Fitting an antibody to an iron-only hydrogenase system regulator

The surface this antibody covers is mostly helical and rich in acidic side chains, with a few lysines and some nonpolar residues among them. It belongs to an iron-only hydrogenase system regulator from Halanaerobiales, and the sequence used here may be just one domain of that protein. The binder is an Fv, the paired variable domains of a heavy chain and a light chain.

Target sequence: MKTSNVMAILIDKRTNSAPKVQEILTTYGSIIETRLGIHETDDSQEEGLILLVLRDDKEEISNLADELKEVTGVKVNTMELKFHE

Starting antibody: VH: QVQLQQSGAELVKPGASVKLSCKASGYTFTRYAMHWVKQRPGQGLEWIGEILIGNGKINYNQIFEGKATLTVDKSSTTAYLQLSSLTSEDSAVYYCARGPPVSHKLNYWGQGTSVTVSS VL: DIVMTQSPSSLTVTAGEKVTMTCKSSQSLLSDNGIRNHVTWYQQIPGQPPKLLIYWDTSRYSGVPDRFTGSGSGTDFTLTISSVQAEDLAVYYCQNYNDNTMTFGVGTKLELK

The predicted pose of the binder on its target:
Amino acid sequence: MKTSNVMAILIDKRTNSAPKVQEILTTYGSIIETRLGIHETDDSQEEGLILLVLRDDKEEISNLADELKEVTGVKVNTMELKFHE
Amino acid sequence: QVQLQQSGAELVKPGASVKLSCKASGYTFTRYAMHWVKQRPGQGLEWIGEILIGNGKINYNQIFEGKATLTVDKSSTTAYLQLSSLTSEDSAVYYCARGPPVSHKLNYWGQGTSVTVSS
Amino acid sequence: DIVMTQSPSSLTVTAGEKVTMTCKSSQSLLSDNGIRNHVTWYQQIPGQPPKLLIYWDTSRYSGVPDRFTGSGSGTDFTLTISSVQAEDLAVYYCQNYNDNTMTFGVGTKLELK
Repeated sequence: MKTSNVMAILIDKRTNSAPKVQEILTTYGSIIETRLGIHETDDSQEEGLILLVLRDDKEEISNLADELKEVTGVKVNTMELKFHE
Repeated sequence: QVQLQQSGAELVKPGASVKLSCKASGYTFTRYAMHWVKQRPGQGLEWIGEILIGNGKINYNQIFEGKATLTVDKSSTTAYLQLSSLTSEDSAVYYCARGPPVSHKLNYWGQGTSVTVSS
Repeated sequence: DIVMTQSPSSLTVTAGEKVTMTCKSSQSLLSDNGIRNHVTWYQQIPGQPPKLLIYWDTSRYSGVPDRFTGSGSGTDFTLTISSVQAEDLAVYYCQNYNDNTMTFGVGTKLELK
């Protein structure tokens, strides 16, 4: 049964955490199938949003999430979608 | 299926050296650290050190510096623990265990290798 | 190096009882971002390698029964087994990793009356 894995990453830009997030994503590049950056041109916006579609590798997804959760000003949610057996 | 298969039991004489192996399979070897842990009969767990497979960095528990040497062969996905100048204090079970980055949880362990040092 | 002090050294209990054991660290195990404690718990059944139970203080590892709960703050951590079963008879170790050094507590032995 095919499993789809999506990760949402919200970054508080006031914490200057984006370079650390980029470093982590580079480390896990082999499991990232698609990356979407959400660009907002409103100057009042203090948050960045990144969406990932991930290869079905549960342990590496967990490792990626764990590393991102340790970064100040970063929120992470992972969604696993699959049809039942 | 993550597996850590350790080499067989060793009976060795005082003053000798021994090299224990831990063959890893079922995961990306270079993404994780390999840790080694000593357990004497009836005693607790004692961390020997780790080798970060991806970059080759080694961190030792200082009490094992000069006693233990950690190495790895990436092509065979095998980690090694060499123990030198063996004494009866080195008689123990030695475990390899795999740790992911950041959390440093040891989620997979080998079966252990018994080393017995006797004259 | 951080010292991990476990207590008690042993517990003797009746099946079905609630069990609490403690681990105290010589310094705070709170992560740099202030969100979680870097303490890990293992179970070791005699003759077997240790098995991971809980990491980051409260996160139950995959496959670990709900009766195992980790909690704590700063330097004081507990492992609770809500209703002890026969297969829970083991030695329990806490562990931390700090400044490229891993340290284990000496263990708490759980026995059945």

Nothing here is measured: the structures are computed, and the effect of each swap is inferred from how a prediction model rates the interface. Residues are numbered sequentially along each chain, not by an antibody numbering scheme.

In the starting model, heavy-chain Arg31, Arg98 and Lys105 form salt bridges with the target's Glu60, Glu59 and Asp66, respectively. The light chain sits around the target's Asp66, Lys69 and Glu70. Each variant is built from, and compared with, the best design so far, which we call the reference.

What does heavy-chain Val102Leu do in CDR-H3? Result: the variant ranks higher and becomes the reference. Valine rests against the target's Glu67 and Glu70, while leucine keeps Glu67 and reaches Ile24 and Thr27. The larger nonpolar side chain probably helps by covering this greasier patch. Elsewhere, heavy-chain Arg31 picks up the target's Ser30 and Asp57, and heavy-chain Tyr32 gives up a hydrogen bond to Asn63 while settling against Glu60.

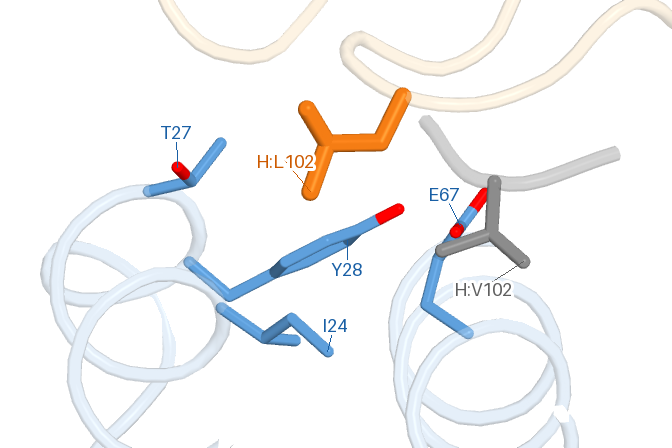
Heavy-chain Val102Leu, with the old binder laid onto the new pose, the old side chain in gray, the new one in orange and target Ile24, Thr27, Tyr28 and Glu67 in blue. In every panel, a dashed line is a polar contact in that particular model; the text counts only contacts that most of the models share.

How does heavy-chain Pro100Leu fare in the same loop? Result: predicted affinity rises, and the swap is kept. Proline lies against the target's Asn63, and leucine spans both Asn63 and Glu67. The pose also shifts: heavy-chain Arg31 moves toward the target's Thr27 and Tyr28, losing its salt bridge to Asp57, and heavy-chain Tyr32 recovers its hydrogen bond to Asn63. The gain may come from the wider packing, the new seating or both.

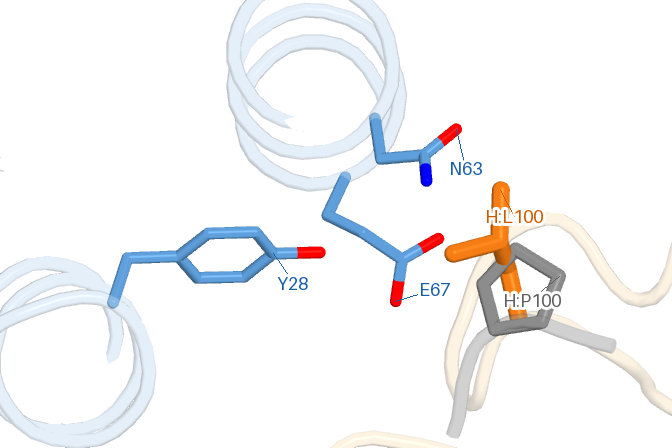
Heavy-chain Pro100Leu near target Tyr28, Asn63 and Glu67, with the old binder laid onto the new pose.

What happens with heavy-chain Tyr32Arg in CDR-H1? Result: the variant ranks far lower. Tyrosine hydrogen-bonds to the target's Glu60 and Asn63, but with arginine the model cannot place the antibody reliably. A positive charge looks suited to an acidic surface, yet it apparently cannot replace a rigid ring that holds a hydroxyl in position.

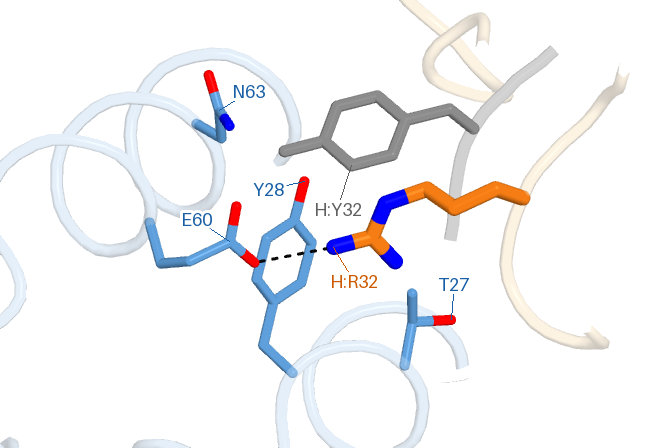
Heavy-chain Tyr32Arg beside target Thr27, Tyr28, Glu60 and Asn63.

And light-chain Tyr61Glu, in CDR-L2? Result: this is expected to reduce affinity sharply. The tyrosine only grazes the target's Glu59, yet the variant has no dependable pose. Repulsion between the new glutamate and Glu59 is a plausible cause, though so faint a contact leaves the matter open.

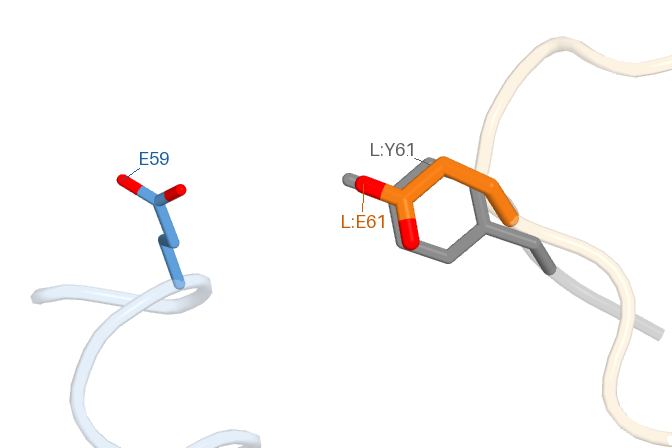
Light-chain Tyr61Glu and target Glu59.

What comes of heavy-chain Ser103Trp in CDR-H3? Result: the design is much less likely to bind, by the model. Serine hydrogen-bonds to the target's Glu67 through both backbone and side chain, and sits against Glu70. With tryptophan, no convincing complex emerges. The big ring probably lacks room, and it removes the hydroxyl that engages Glu67.

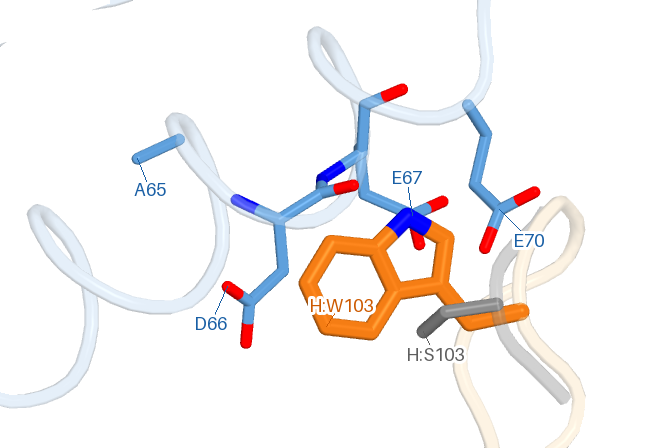
Heavy-chain Ser103Trp near target Asp66, Glu67 and Glu70, with the variant laid onto the earlier design's pose.

How about heavy-chain Ser103Ile at the same spot? Result: it ranks lower. Isoleucine lies against the target's Asp66 and Glu67, but serine's hydrogen bonds are gone. Heavy-chain Leu102 also loses a contact it has been making with the target's Glu70, and light-chain Asp32 gains a backbone hydrogen bond to that glutamate while bringing its own negative charge close. Nonpolar packing seems a poor trade for a hydroxyl among these acids.

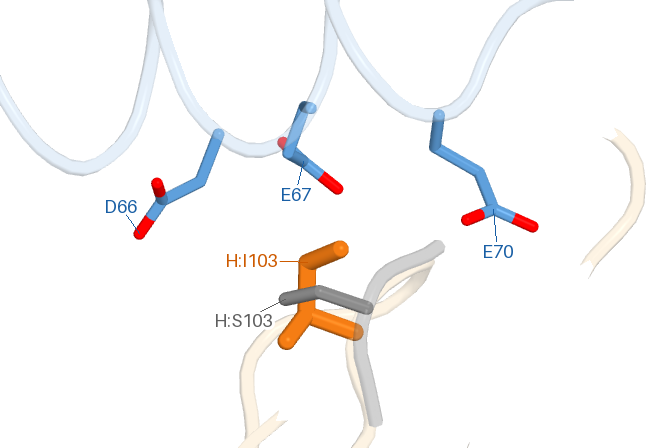
Heavy-chain Ser103Ile with target Asp66, Glu67 and Glu70.

What if heavy-chain Leu100Gly is paired with light-chain Asn33Tyr? Result: predicted affinity falls steeply. In the reference, the leucine covers the target's Asn63 and Glu67, and the asparagine just brushes Lys69 and Val71. The variant yields no trustworthy pose. Glycine strips away packing and may loosen the loop, while tyrosine adds bulk at the rim, so either could be responsible.

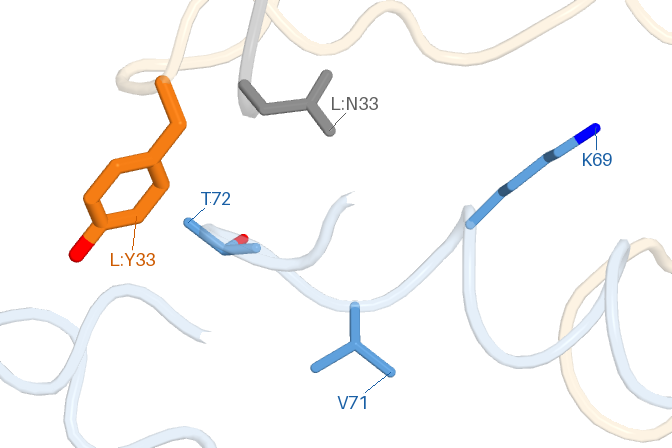
Light-chain Asn33Tyr near target Lys69, Val71 and Thr72, with the variant laid onto the earlier design's pose.

How does heavy-chain Ser103Ile/Tyr108Lys compare with the reference? Result: the pair is expected to hurt. Isoleucine again trades serine's hydrogen bonds for packing against the target's Asp66 and Glu67. Tyrosine lies against the target's Glu59 and hydrogen-bonds to it, whereas lysine hardly reaches it despite the opposite charge. Ser103Ile ranks lower by itself, so the lysine's share is unclear, but it does not rescue the design.

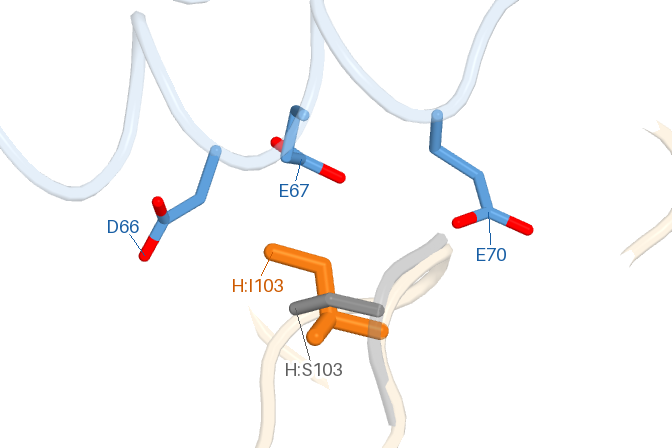
The heavy-chain Ser103Ile swap of this pair, beside target Asp66, Glu67 and Glu70.

What about light-chain Arg36Lys/Tyr55Phe? Result: the variant ranks much lower. Arg36, in CDR-L1, lies against the target's Lys69 despite their like charges, and the framework residue Tyr55 hydrogen-bonds to the target's Asp66. After the swaps, the model finds no firm placement. Both look conservative, but phenylalanine has no hydroxyl to offer Asp66 and lysine lacks arginine's flat, broad tip. Their effects cannot be separated here.

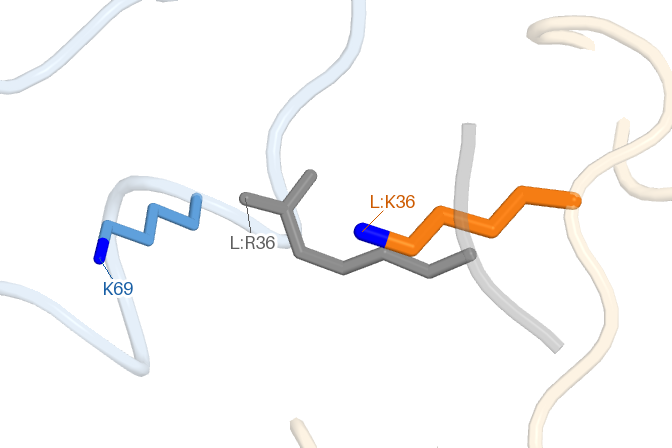
Light-chain Arg36Lys and target Lys69, with the variant laid onto the earlier design's pose.

Where does heavy-chain Arg31Met leave the design? Result: it is far less likely to bind, by the model. Arginine forms a salt bridge with the target's Glu60, hydrogen-bonds to Ser30 and the backbone of Thr27, and leans on Tyr28. With methionine the pose becomes uncertain. A long uncharged side chain could supply packing, but presumably cannot stand in for that polar network.

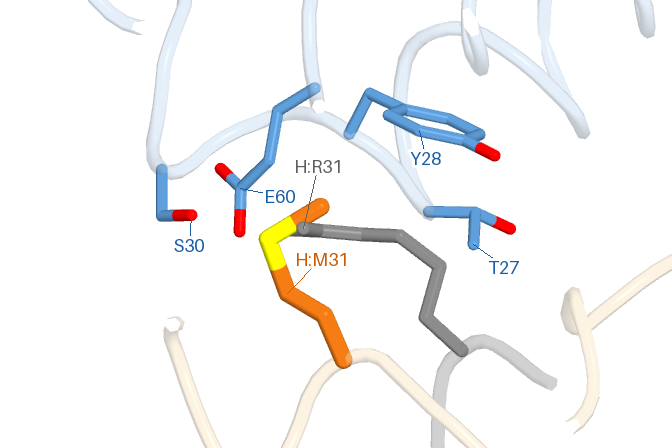
Heavy-chain Arg31Met among target Thr27, Tyr28, Ser30 and Glu60.

What is the effect of light-chain His38Ile in CDR-L1? Result: a large drop in predicted affinity. Histidine sits against the target's Glu70 and hydrogen-bonds to it, while the isoleucine variant has no reliable docking arrangement. The swap likely leaves a carboxylate facing a nonpolar group where it had a polar partner.

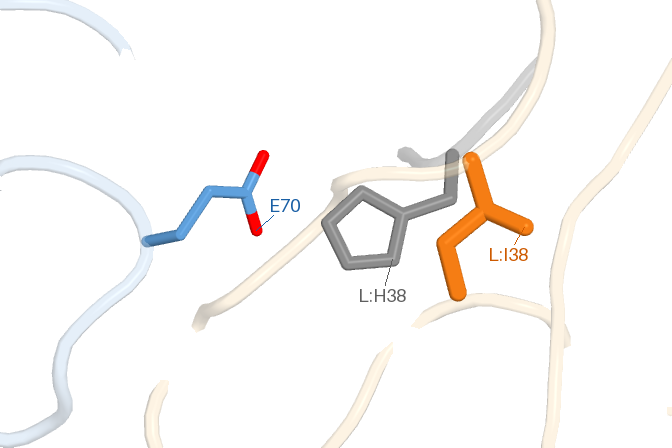
Light-chain His38Ile and target Glu70, with the variant laid onto the earlier design's pose.

How does heavy-chain Pro101Leu do in CDR-H3? Result: it is expected to enhance affinity, and this variant takes over as the reference. Proline is only in passing contact with the target's Glu67, whereas leucine makes a backbone hydrogen bond to it. Proline has no backbone NH to donate, so the benefit may come from freeing that group more than from leucine's side chain. Heavy-chain Arg31 also gains packing against the target's Thr27.

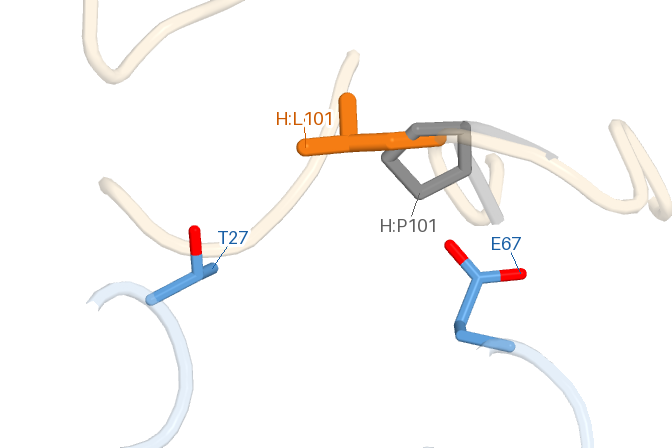
Heavy-chain Pro101Leu with target Thr27 and Glu67.

What does heavy-chain Ser103His do on this background? Result: it ranks far lower. Histidine keeps the backbone hydrogen bond to the target's Glu67, lies against Asp66 and Glu70, and hydrogen-bonds to Glu70. However, serine's side-chain bond to Glu67 disappears, as does the bond from light-chain Tyr55 to the target's Asp66. These contacts do not fully explain so large a fall, but all the replacements so far suggest that the site favors a small hydroxyl-bearing residue.

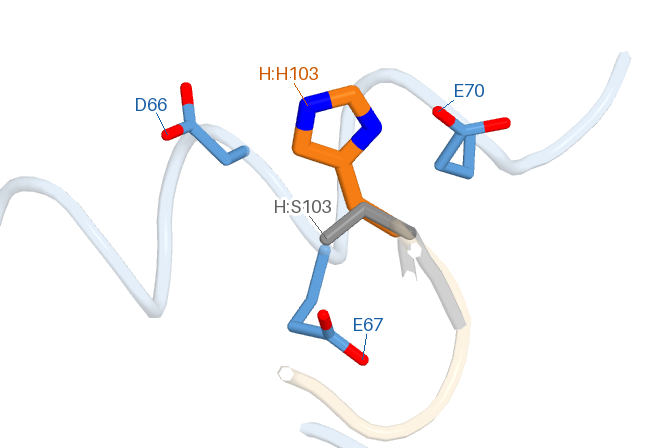
Heavy-chain Ser103His beside target Asp66, Glu67 and Glu70.

What follows from heavy-chain Tyr32Phe/Leu102Gly? Result: the combination is expected to hurt badly. In the reference, Tyr32 hydrogen-bonds to the target's Glu60 and Asn63, and Leu102 nestles among Lys20, Ile24, Glu67 and Glu70. The model cannot settle on a pose for the variant. One swap removes a hydroxyl and the other a whole nonpolar side chain, and either loss might be enough.

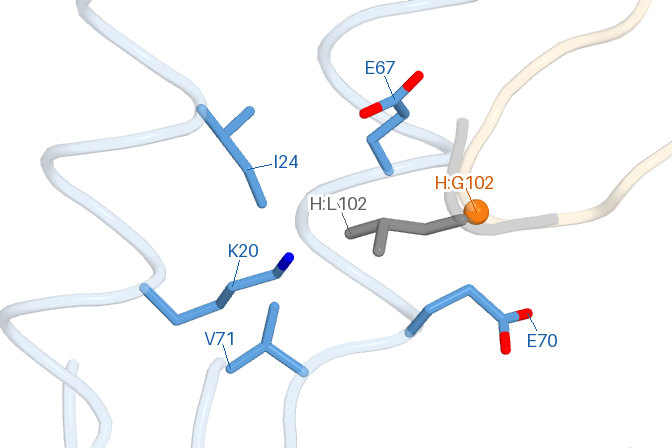
Heavy-chain Leu102Gly with target Lys20, Ile24, Glu67 and Glu70.

How do heavy-chain Leu100Thr and light-chain Leu30Ser fare together? Result: predicted affinity falls a long way. Leu100 covers the target's Asn63 and Glu67, Leu30 has no lasting contact with the target, and the variant gives no credible complex. Threonine may be too short to reproduce the packing, but Leu30 could be supporting the shape of CDR-L1, so the cause stays unassigned.

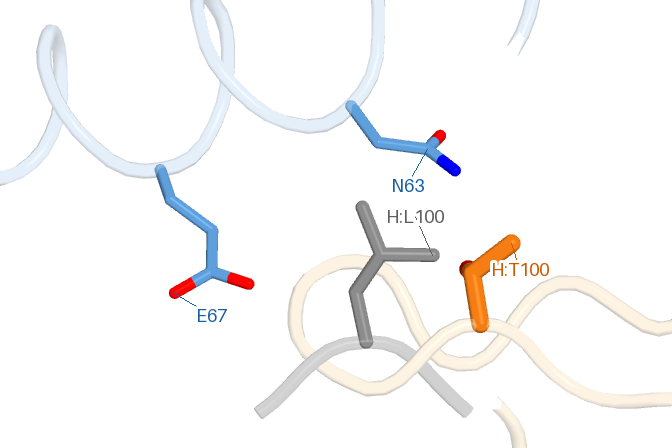
Heavy-chain Leu100Thr near target Asn63 and Glu67.

What does heavy-chain Leu102Ile change? Result: the variant ranks about the same, and the reference keeps its leucine. Isoleucine touches the same target residues, Lys20, Ile24, Glu67 and Glu70, and retains the backbone hydrogen bond to Glu67. Nonpolar bulk seems to matter more here than where the side chain branches.

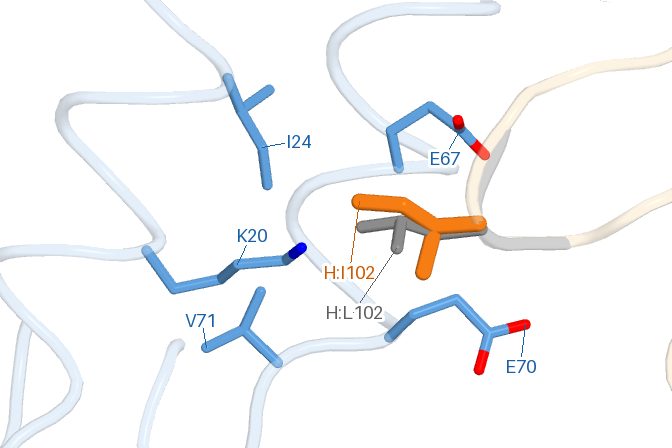
Heavy-chain Leu102Ile among target Lys20, Ile24, Glu67 and Glu70.

What happens when heavy-chain Asn107Gln joins light-chain Asn33Asp? Result: the design is more likely to bind, by the model, and both swaps are carried forward. Asn107 only skims the target's Glu59 and Asn63, while the longer glutamine hydrogen-bonds to Asn63. In the light chain, Asn33 rests against the target's Thr72, and aspartate makes no persistent contact. The new hydrogen bond is a tempting explanation, but neither swap is tested alone.

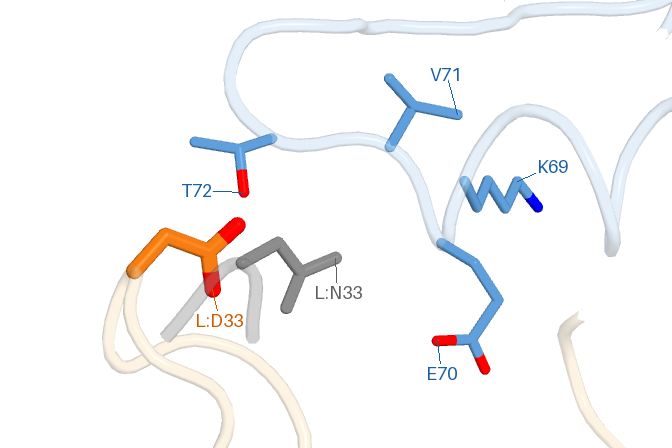
Light-chain Asn33Asp near target Lys69, Glu70, Val71 and Thr72.

And heavy-chain Leu100His? Result: it is expected to reduce affinity greatly. Leucine lies across the target's Asn63 and Glu67, and with histidine the model loses confidence in the pose. A flat polar ring probably fits here less well than a branched hydrocarbon, a reading consistent with the paired variants carrying glycine or threonine.

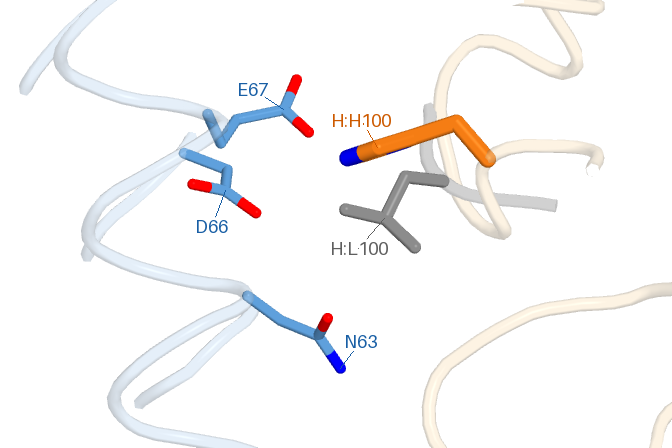
Heavy-chain Leu100His with target Asn63, Asp66 and Glu67.

The best design overall carries heavy-chain Pro100Leu/Pro101Leu/Val102Leu/Asn107Gln and light-chain Asn33Asp. It ranks far higher than the starting antibody, and the model is confident in its interface.

Final antibody: VH: QVQLQQSGAELVKPGASVKLSCKASGYTFTRYAMHWVKQRPGQGLEWIGEILIGNGKINYNQIFEGKATLTVDKSSTTAYLQLSSLTSEDSAVYYCARGLLLSHKLQYWGQGTSVTVSS VL: DIVMTQSPSSLTVTAGEKVTMTCKSSQSLLSDDGIRNHVTWYQQIPGQPPKLLIYWDTSRYSGVPDRFTGSGSGTDFTLTISSVQAEDLAVYYCQNYNDNTMTFGVGTKLELK

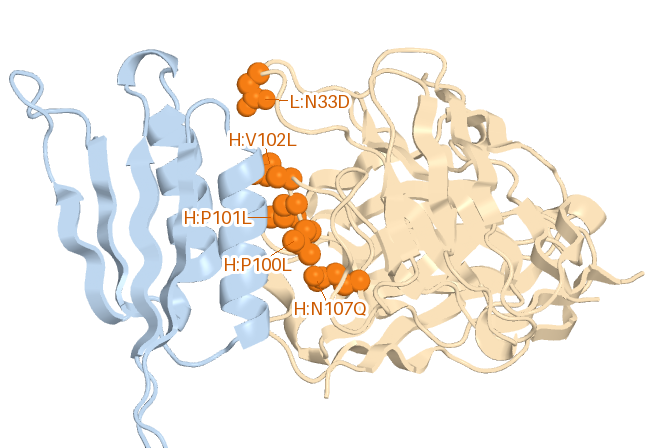
The whole final complex, with the target in pale blue, the binder in pale orange and the side chains that differ from the start as orange spheres.

So what does this target want from a binder? The predictions favor a CDR-H3 that combines nonpolar packing with backbone hydrogen bonds to the target's Glu67. That means leucine at heavy-chain 100 to cover the target's Asn63 and Glu67, an available backbone NH at 101, leucine or isoleucine at 102 to reach the target's Ile24, and serine at 103.

Around that loop, the model prefers precisely placed polar groups. Heavy-chain Arg31 and Tyr32 hold the target's Glu60 and its neighbors, and light-chain His38 pairs with Glu70. Other contacts in the best design are untested or tested only in pairs: heavy-chain Arg98 and Tyr108 meet the target's Glu59, heavy-chain Gln107 meets Asn63, heavy-chain Lys105 and light-chain Tyr55 meet Asp66, and light-chain Arg36 and Trp56 lie against Lys69.

The predictions argue against proline at heavy-chain 100 or 101, histidine at 100, bulky residues at 103, a glutamate at light-chain 61, and nonpolar replacements for the residues that hydrogen-bond to the target's acids. Positive charge alone is not enough either: on this acidic surface, the computed results favor side chains whose shape puts a hydrogen-bonding group in the right place.